# Mutating a nanobody against a SWIM zinc finger protein

The target is a SWIM zinc finger family protein, or possibly one domain of it, from an unclassified Endozoicomonas. The site spans helices around residues 6–11 and 86–98, several strands, and loops that include residues 60–64.

Target sequence: MHSLNPDLIDLFRAKTAQRGVDYFRRNKVISLELDDETGILSGQVKGSEGRVYLVDIELNPYPDDPAEDAVSGTCTCPIQFNCKHVCALMLRAEKHFGRGSN

Starting nanobody: QVQLQESGGGLVQAGGSLRLSCAASGTISIFNTMGWYRQAPGKERELVASILAGIFTKYADSVKGRFTISRDNAKNTVYLQMNSLKPEDTAVYYCAVLRSSIGGRREPEYYWGQGTQVTVSS

Folding the sequences together gives this model.
Amino acid sequence: MHSLNPDLIDLFRAKTAQRGVDYFRRNKVISLELDDETGILSGQVKGSEGRVYLVDIELNPYPDDPAEDAVSGTCTCPIQFNCKHVCALMLRAEKHFGRGSN
Amino acid sequence: QVQLQESGGGLVQAGGSLRLSCAASGTISIFNTMGWYRQAPGKERELVASILAGIFTKYADSVKGRFTISRDNAKNTVYLQMNSLKPEDTAVYYCAVLRSSIGGRREPEYYWGQGTQVTVSS
């Protein structure tokens, strides 16, 4: 199992990435959908105590300002932005779309 | 570290077609934007086309309907199909990869190829 992409992991703070990788490897990402009209990658990520968090990742291929992100992740968890659940969903998307996209 | 190798440039008559290819070495994810820029003599480098996640594309207005960008994630390769070429398309074409950022965590960074010359004669 080698779906870990060093560049993707480096997007997050080290502790967030570590926890995101753990969630990904433990199959906490339970759904994944890419809306190819809106550019929104969505998914459900299981948390503690049976909770399920909704994650949306907005893809922006045209950052006009160097401070703008090409990728922006939101989550219904208390952290709300760029959390371990966002990281886990991005890792799952990389595995699903990155090598088998033919 | 990402290294980019362009191919497919050359001389073509107006109305003709060319296909550019760019192979990337190193680690690239579906969240890295790949694209083509061009620079004609005396002009600034401008975006021609970009692609994110193999699906989301953007084109300069001057090339819409004539150029198509595509990406093969398994090969880390981006292509630019250029149809109905015009003399004003004459430029050096550069492959680029944008190293993504999220929430301002790191500076966005472009990696550039060496460029390939496209010359469209009338």

Numbering runs sequentially along each chain, with no antibody scheme. Every structure and binding effect here is computed, not measured. Each mutant is built from, and compared with, the best nanobody so far, called the template.

## L52I

Binder Leu52, in CDR2, rests against target Leu59, Asn60 and Pro61. Does L52I bring stronger binding than the starting design?

Prediction: Yes, binding strengthens, and this mutant becomes the template.

Ile52 keeps Leu59 and Pro61 but leaves Asn60, while binder Phe56 picks up target Thr38. Branching closer to the backbone may fit this hydrophobic patch more snugly.

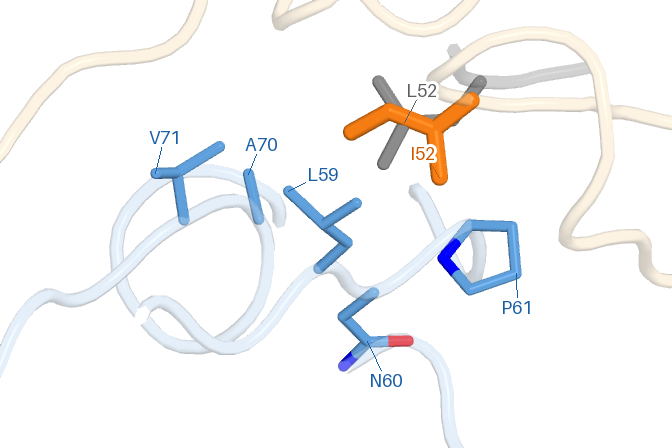
L52I beside target Leu59, Asn60 and Pro61, with the old side chain gray, the new one orange and target residues blue. Dashes in these pictures mark polar contacts in a single prediction; the text follows the consensus of the predictions, so the two can differ.

## L98Y

In CDR3, binder Leu98 touches target Pro63 and Pro66. Does L98Y give the target a stronger partner?

Prediction: No, a roughly equivalent one, so the template stays.

Tyr98 holds Pro63 and trades Pro66 for Ala70, apparently an even exchange of nonpolar surface.

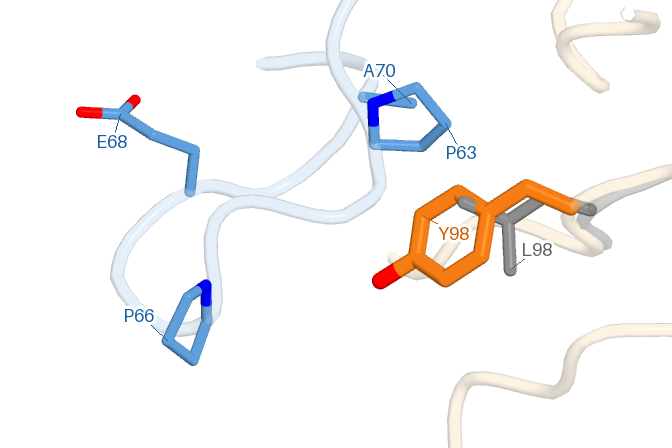
L98Y near target Pro63, Pro66 and Ala70.

## T57D and R99K

Binder Thr57 grazes target Pro61, and binder Arg99 forms a salt bridge with target Asp7. Which way do T57D and R99K shift affinity?

Prediction: Neither way; affinity is likely about unchanged, and neither mutation is kept.

Asp57 stays peripheral and Lys99 preserves the bridge, although binder Arg106 loses several contacts. Retaining the positive charge at 99 may explain the tolerance.

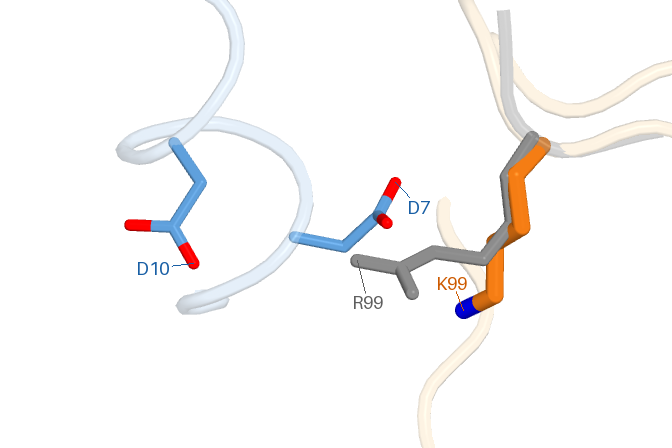
R99K with target Asp7 and Asp10.

## S29A and S50D

Binder Ser29, in CDR1, skims target Asn5, Asp7 and Glu94, while binder Ser50 hydrogen-bonds to the backbone of target Pro61. Do S29A and S50D strengthen binding?

Prediction: No, binding weakens greatly.

Ala29 gains contact with target Asp7 and Leu8, but Asp50 has no stable partner, and binder Ile52 and Phe56 lose Pro61. Aspartate cannot donate a hydrogen bond as serine does, making it a plausible but unproven culprit.

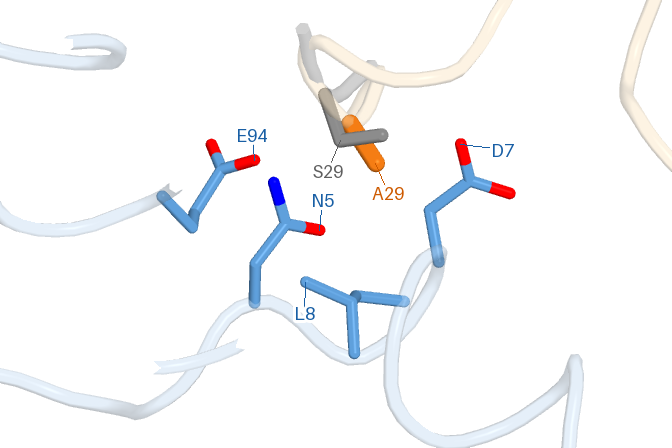
S29A among target Asn5, Asp7, Leu8 and Glu94.

## S50D and S101P

Binder Ser50 bonds to the target's Pro61 backbone, and binder Ser101 only brushes target Leu11 and Val71. Would S50D with S101P make a stronger partner?

Prediction: No, a much weaker one.

Asp50 touches Pro61 without the hydrogen bond, and Pro101 remains marginal. Both S50D mutants lose that bond, which suggests it matters, though proline may also distort CDR3.

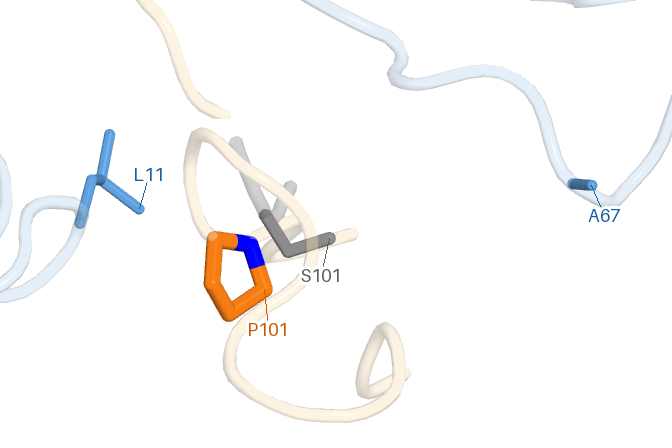
S101P near target Leu11 and Ala67.

## K58V and R106L

Binder Lys58 lies against target Pro61 and Tyr62, hydrogen-bonding to the latter. Binder Arg106 forms salt bridges with target Asp7 and Asp10. Where do K58V and R106L take affinity?

Prediction: Downward; affinity likely drops.

Val58 keeps the packing without the hydrogen bond, and Leu106 hardly reaches Asp10. Removing a positive charge beside acidic residues is a likely cost, though the two mutations cannot be separated.

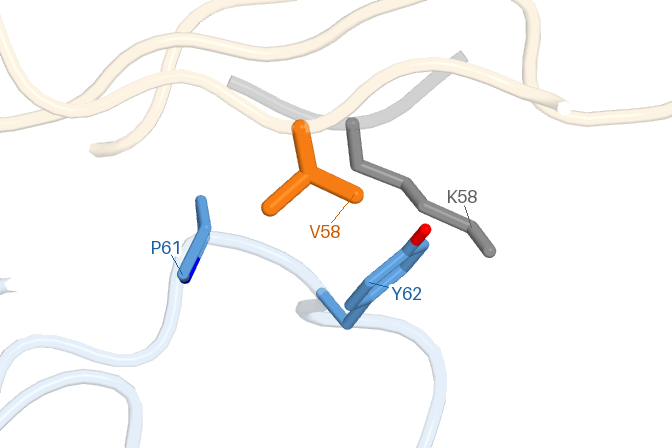
K58V against target Pro61 and Tyr62.

## F31G and Y110Q

Binder Phe31 sits among target Leu8, Leu41, Leu59, Val71 and Met90. Binder Tyr110 meets target Pro63 and Pro66. Does binding improve with F31G and Y110Q?

Prediction: No, it is far weaker.

The modelled complex is too uncertain to read new contacts from. Glycine would leave a hydrophobic pocket empty, but losing the Tyr110 ring could also contribute.

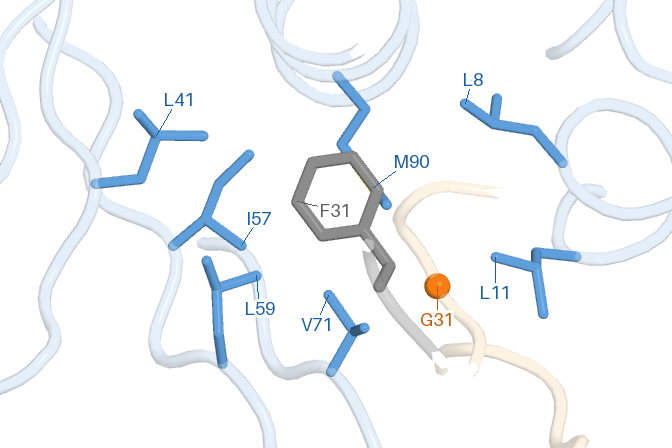
F31G with target Leu8, Leu41, Leu59, Val71 and Met90.

## K58Y and L98Y

Binder Lys58 contacts target Pro61 and Tyr62, and binder Leu98 contacts target Pro63 and Pro66. Do K58Y and L98Y give the target a stronger partner?

Prediction: Yes, a stronger one, and both mutations join the template.

Tyr58 lies against Pro61 and Tyr62, giving up lysine's hydrogen bond, while Tyr98 meets Pro63 and Ala70. Since L98Y alone is neutral, the gain probably comes from K58Y or the pairing. An aromatic ring offers a broad face to proline and tyrosine.

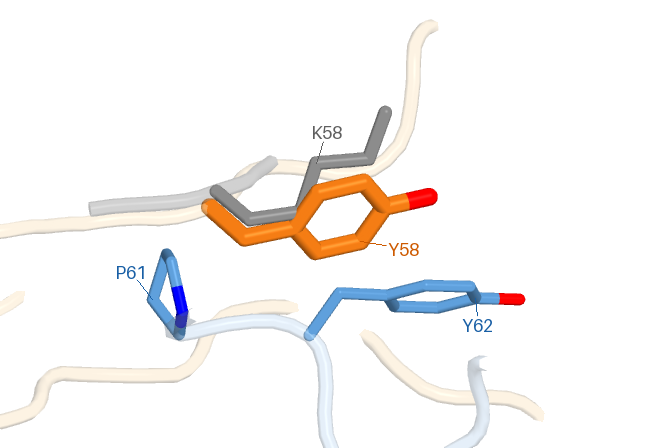
K58Y against target Pro61 and Tyr62.

## F31L

Binder Phe31 occupies the pocket lined by target Leu8, Leu41, Leu59, Val71 and Met90. Which way does F31L move affinity?

Prediction: Sharply downward.

Leu31 reaches only Leu8 and Met90. This isolated change suggests that being hydrophobic is not enough: the pocket seems to need the ring's size and shape.

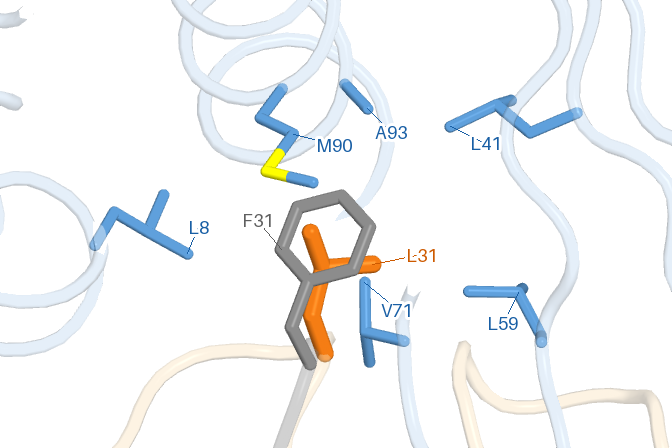
F31L amid target Leu8, Leu41, Leu59, Val71 and Met90.

## I52M and G103P

Binder Ile52 touches target Leu59, Pro61 and Ala70, and the backbone of binder Gly103 hydrogen-bonds to target Asp69. Do I52M and G103P tighten binding?

Prediction: No, binding becomes much weaker.

Met52 keeps those neighbors and adds Asn60, whereas Pro103 makes no lasting contact. Proline lacks a backbone NH and restricts the loop, which may explain the loss, though methionine's flexibility could share the blame.

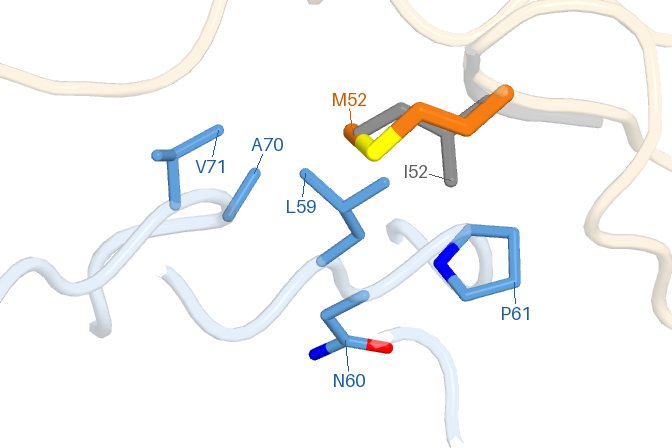
I52M beside target Leu59, Asn60, Pro61 and Ala70.

## R99Y

Binder Arg99 pairs with target Asp7 and Asp10 through salt bridges. Does R99Y make the nanobody a stronger partner?

Prediction: No, a far weaker one.

Tyr99 merely leans on Asp7, and binder Asn32 and Arg106 also lose their bonds to that residue. Given that lysine is tolerated earlier, positive charge looks like the requirement here.

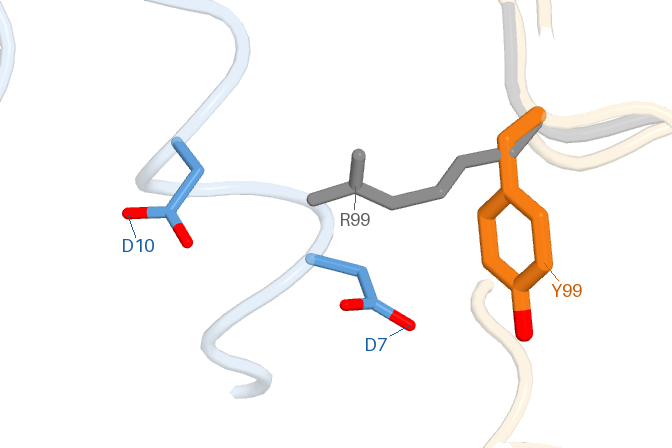
R99Y with target Asp7 and Asp10.

## I30L and S101E

Binder Ile30 nestles against target Ala93, Glu94 and Phe97, with a backbone hydrogen bond to Glu94. Binder Ser101 skims target Leu11, Asp69 and Val71. How do I30L and S101E shift affinity?

Prediction: Downward; affinity likely falls a long way.

Leu30 loses its hold on the helix, and Glu101 makes only glancing contacts. Altered branching at 30 or a negative charge near target Asp69 could be responsible.

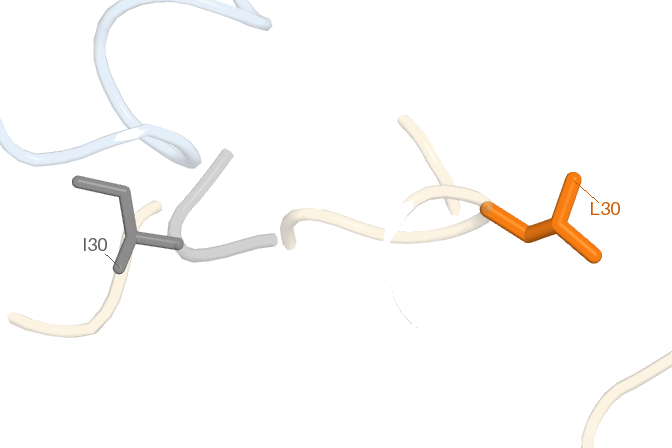
I30L, with the old binder laid onto the new pose and no target residue close enough to draw.

## I52A and S100L

Binder Ile52 covers target Leu59, Pro61 and Ala70, while binder Ser100 lightly touches target Leu11, Ala70 and Val71. Do I52A and S100L bring stronger binding?

Prediction: No, binding weakens substantially.

Ala52 retains only Leu59. Leu100 presses on target Asp7 and Leu11, and binder Asn32 loses its bond to Asp7. A gap at 52 and crowding at 100 are both plausible causes.

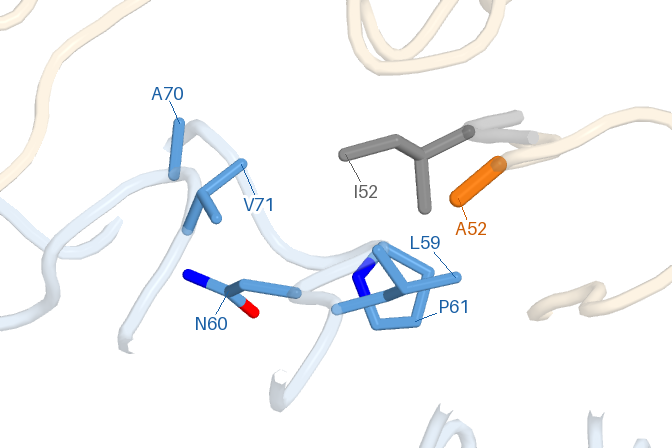
I52A near target Leu59, Pro61 and Ala70.

## F31V

Binder Phe31 spans its pocket from target Leu8 to Leu41, Leu59, Val71 and Met90. Does the target get a stronger partner with F31V?

Prediction: No, a much weaker one.

Val31 touches just Leu8 and Val71. Like leucine, it appears too small to fill the space.

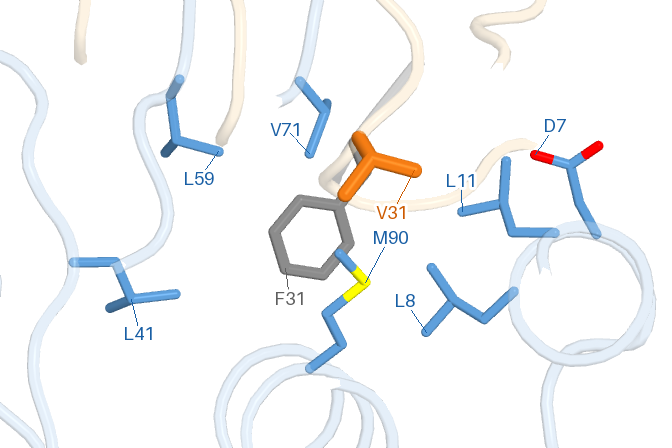
F31V with target Leu8, Leu41, Leu59, Val71 and Met90.

## T33N and S101I

Binder Thr33 rests on target Pro61 and Pro63, and binder Ser101 grazes target Leu11, Asp69 and Val71. In which direction do T33N and S101I push affinity?

Prediction: Steeply downward.

No reliable binding arrangement emerges, so contacts cannot explain the drop. Every replacement of Ser101 has fared badly, but always alongside another mutation.

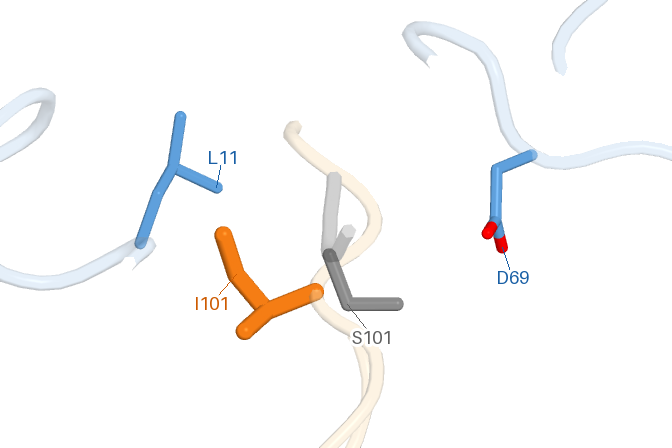
S101I near target Leu11 and Asp69, with the mutant laid onto the earlier design's pose.

## I55L and G104P

Binder Ile55 contacts target Leu34 and Asp36, while binder Gly104 just reaches target Asp69. Do I55L and G104P improve binding?

Prediction: No, it weakens greatly.

Leu55 keeps only Leu34, and Pro104 has no steady contact. Binder Arg105 loses target Phe12 and binder Arg106 its bridge to target Asp10, hinting that proline reshapes CDR3, though I55L may contribute.

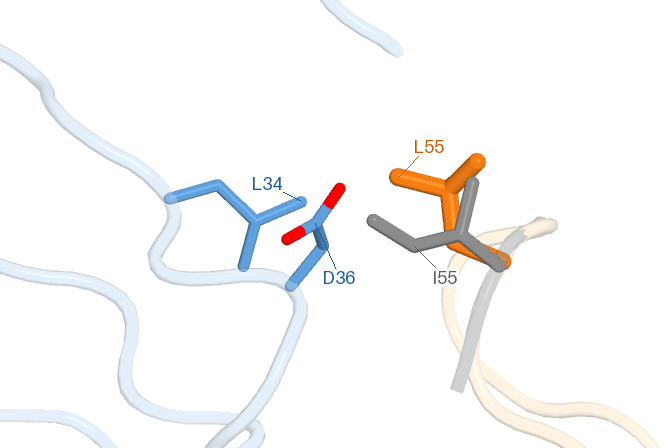
I55L beside target Leu34 and Asp36.

## I102M and R105Y

Binder Ile102 touches target Leu11, Phe12, Val71 and Asn82. Binder Arg105 lies along target Phe12 and Arg13, bonding to the Phe12 backbone. Do I102M and R105Y yield a stronger partner?

Prediction: Yes, a stronger one, and this mutant becomes the template.

Met102 extends to target Ser72 and Met90 and adds a backbone hydrogen bond with Leu11. Tyr105 gains packing against Leu11 and a bond to the target's Asp10 backbone. Methionine's reach may fill the site better, and tyrosine avoids a like charge beside Arg13; either or both could help.

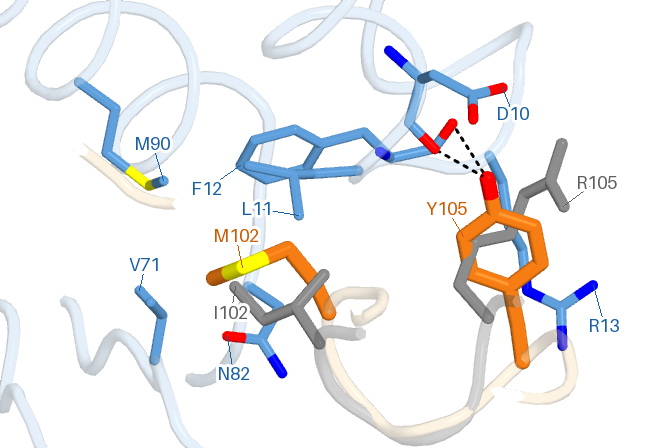
I102M and R105Y with target Asp10, Leu11, Phe12, Arg13 and Met90.

## N32D and Y58R

Binder Asn32 hydrogen-bonds to target Asp7, and binder Tyr58 lies against target Pro61 and Tyr62. Which way do N32D and Y58R shift affinity?

Prediction: Downward; affinity likely drops, so the template stays.

Asp32 puts a negative charge next to Asp7, and Arg58 keeps Tyr62 but loses Pro61. Repulsion and reduced packing may both contribute.

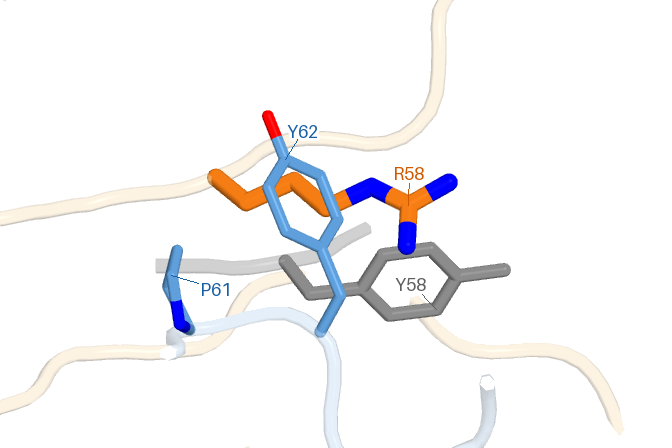
Y58R beside target Pro61 and Tyr62.

## What this target wants

The best design carries L52I, K58Y, L98Y, I102M and R105Y. Its interface is modelled with confidence, and it is predicted to bind far better than the start.

Final nanobody: QVQLQESGGGLVQAGGSLRLSCAASGTISIFNTMGWYRQAPGKERELVASIIAGIFTYYADSVKGRFTISRDNAKNTVYLQMNSLKPEDTAVYYCAVYRSSMGGYREPEYYWGQGTQVTVSS

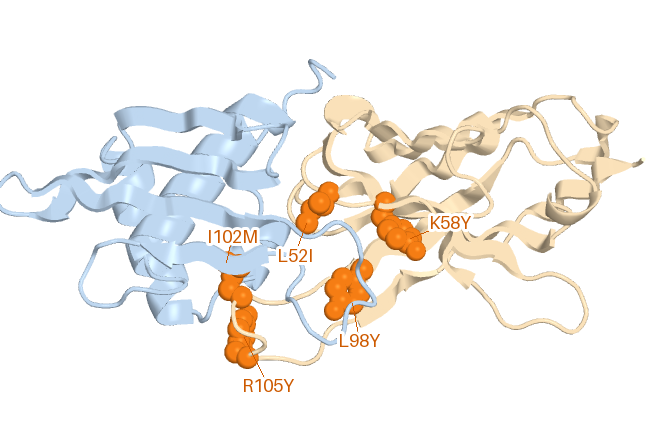
The whole final complex, with the target pale blue, the binder pale orange and side chains that differ from the start as orange spheres.

The predictions most clearly favor phenylalanine at binder position 31, filling the pocket around target Leu8, Leu41, Leu59, Val71 and Met90, and a positive charge at binder position 99, facing target Asp7 and Asp10. Smaller side chains at 31 and tyrosine at 99 are costly even as lone mutations.

Along the target's Leu59–Pro63 stretch, they favor binder Ile52, probably an aromatic ring at 58, and a small hydrogen-bond donor at 50. Either leucine or tyrosine serves at 98. Around target Leu11 and Phe12, binder Met102 and Tyr105 are favored as a pair.

The remaining advice rests on double mutants and is less certain. The predictions favor keeping binder Ile30, Asn32, Thr33, Ile55 and Arg106, and leaving the small CDR3 residues at 100, 101, 103 and 104 alone. They argue against prolines in that stretch, and against new acidic side chains near target Asp7, Asp69 or the Pro61 backbone.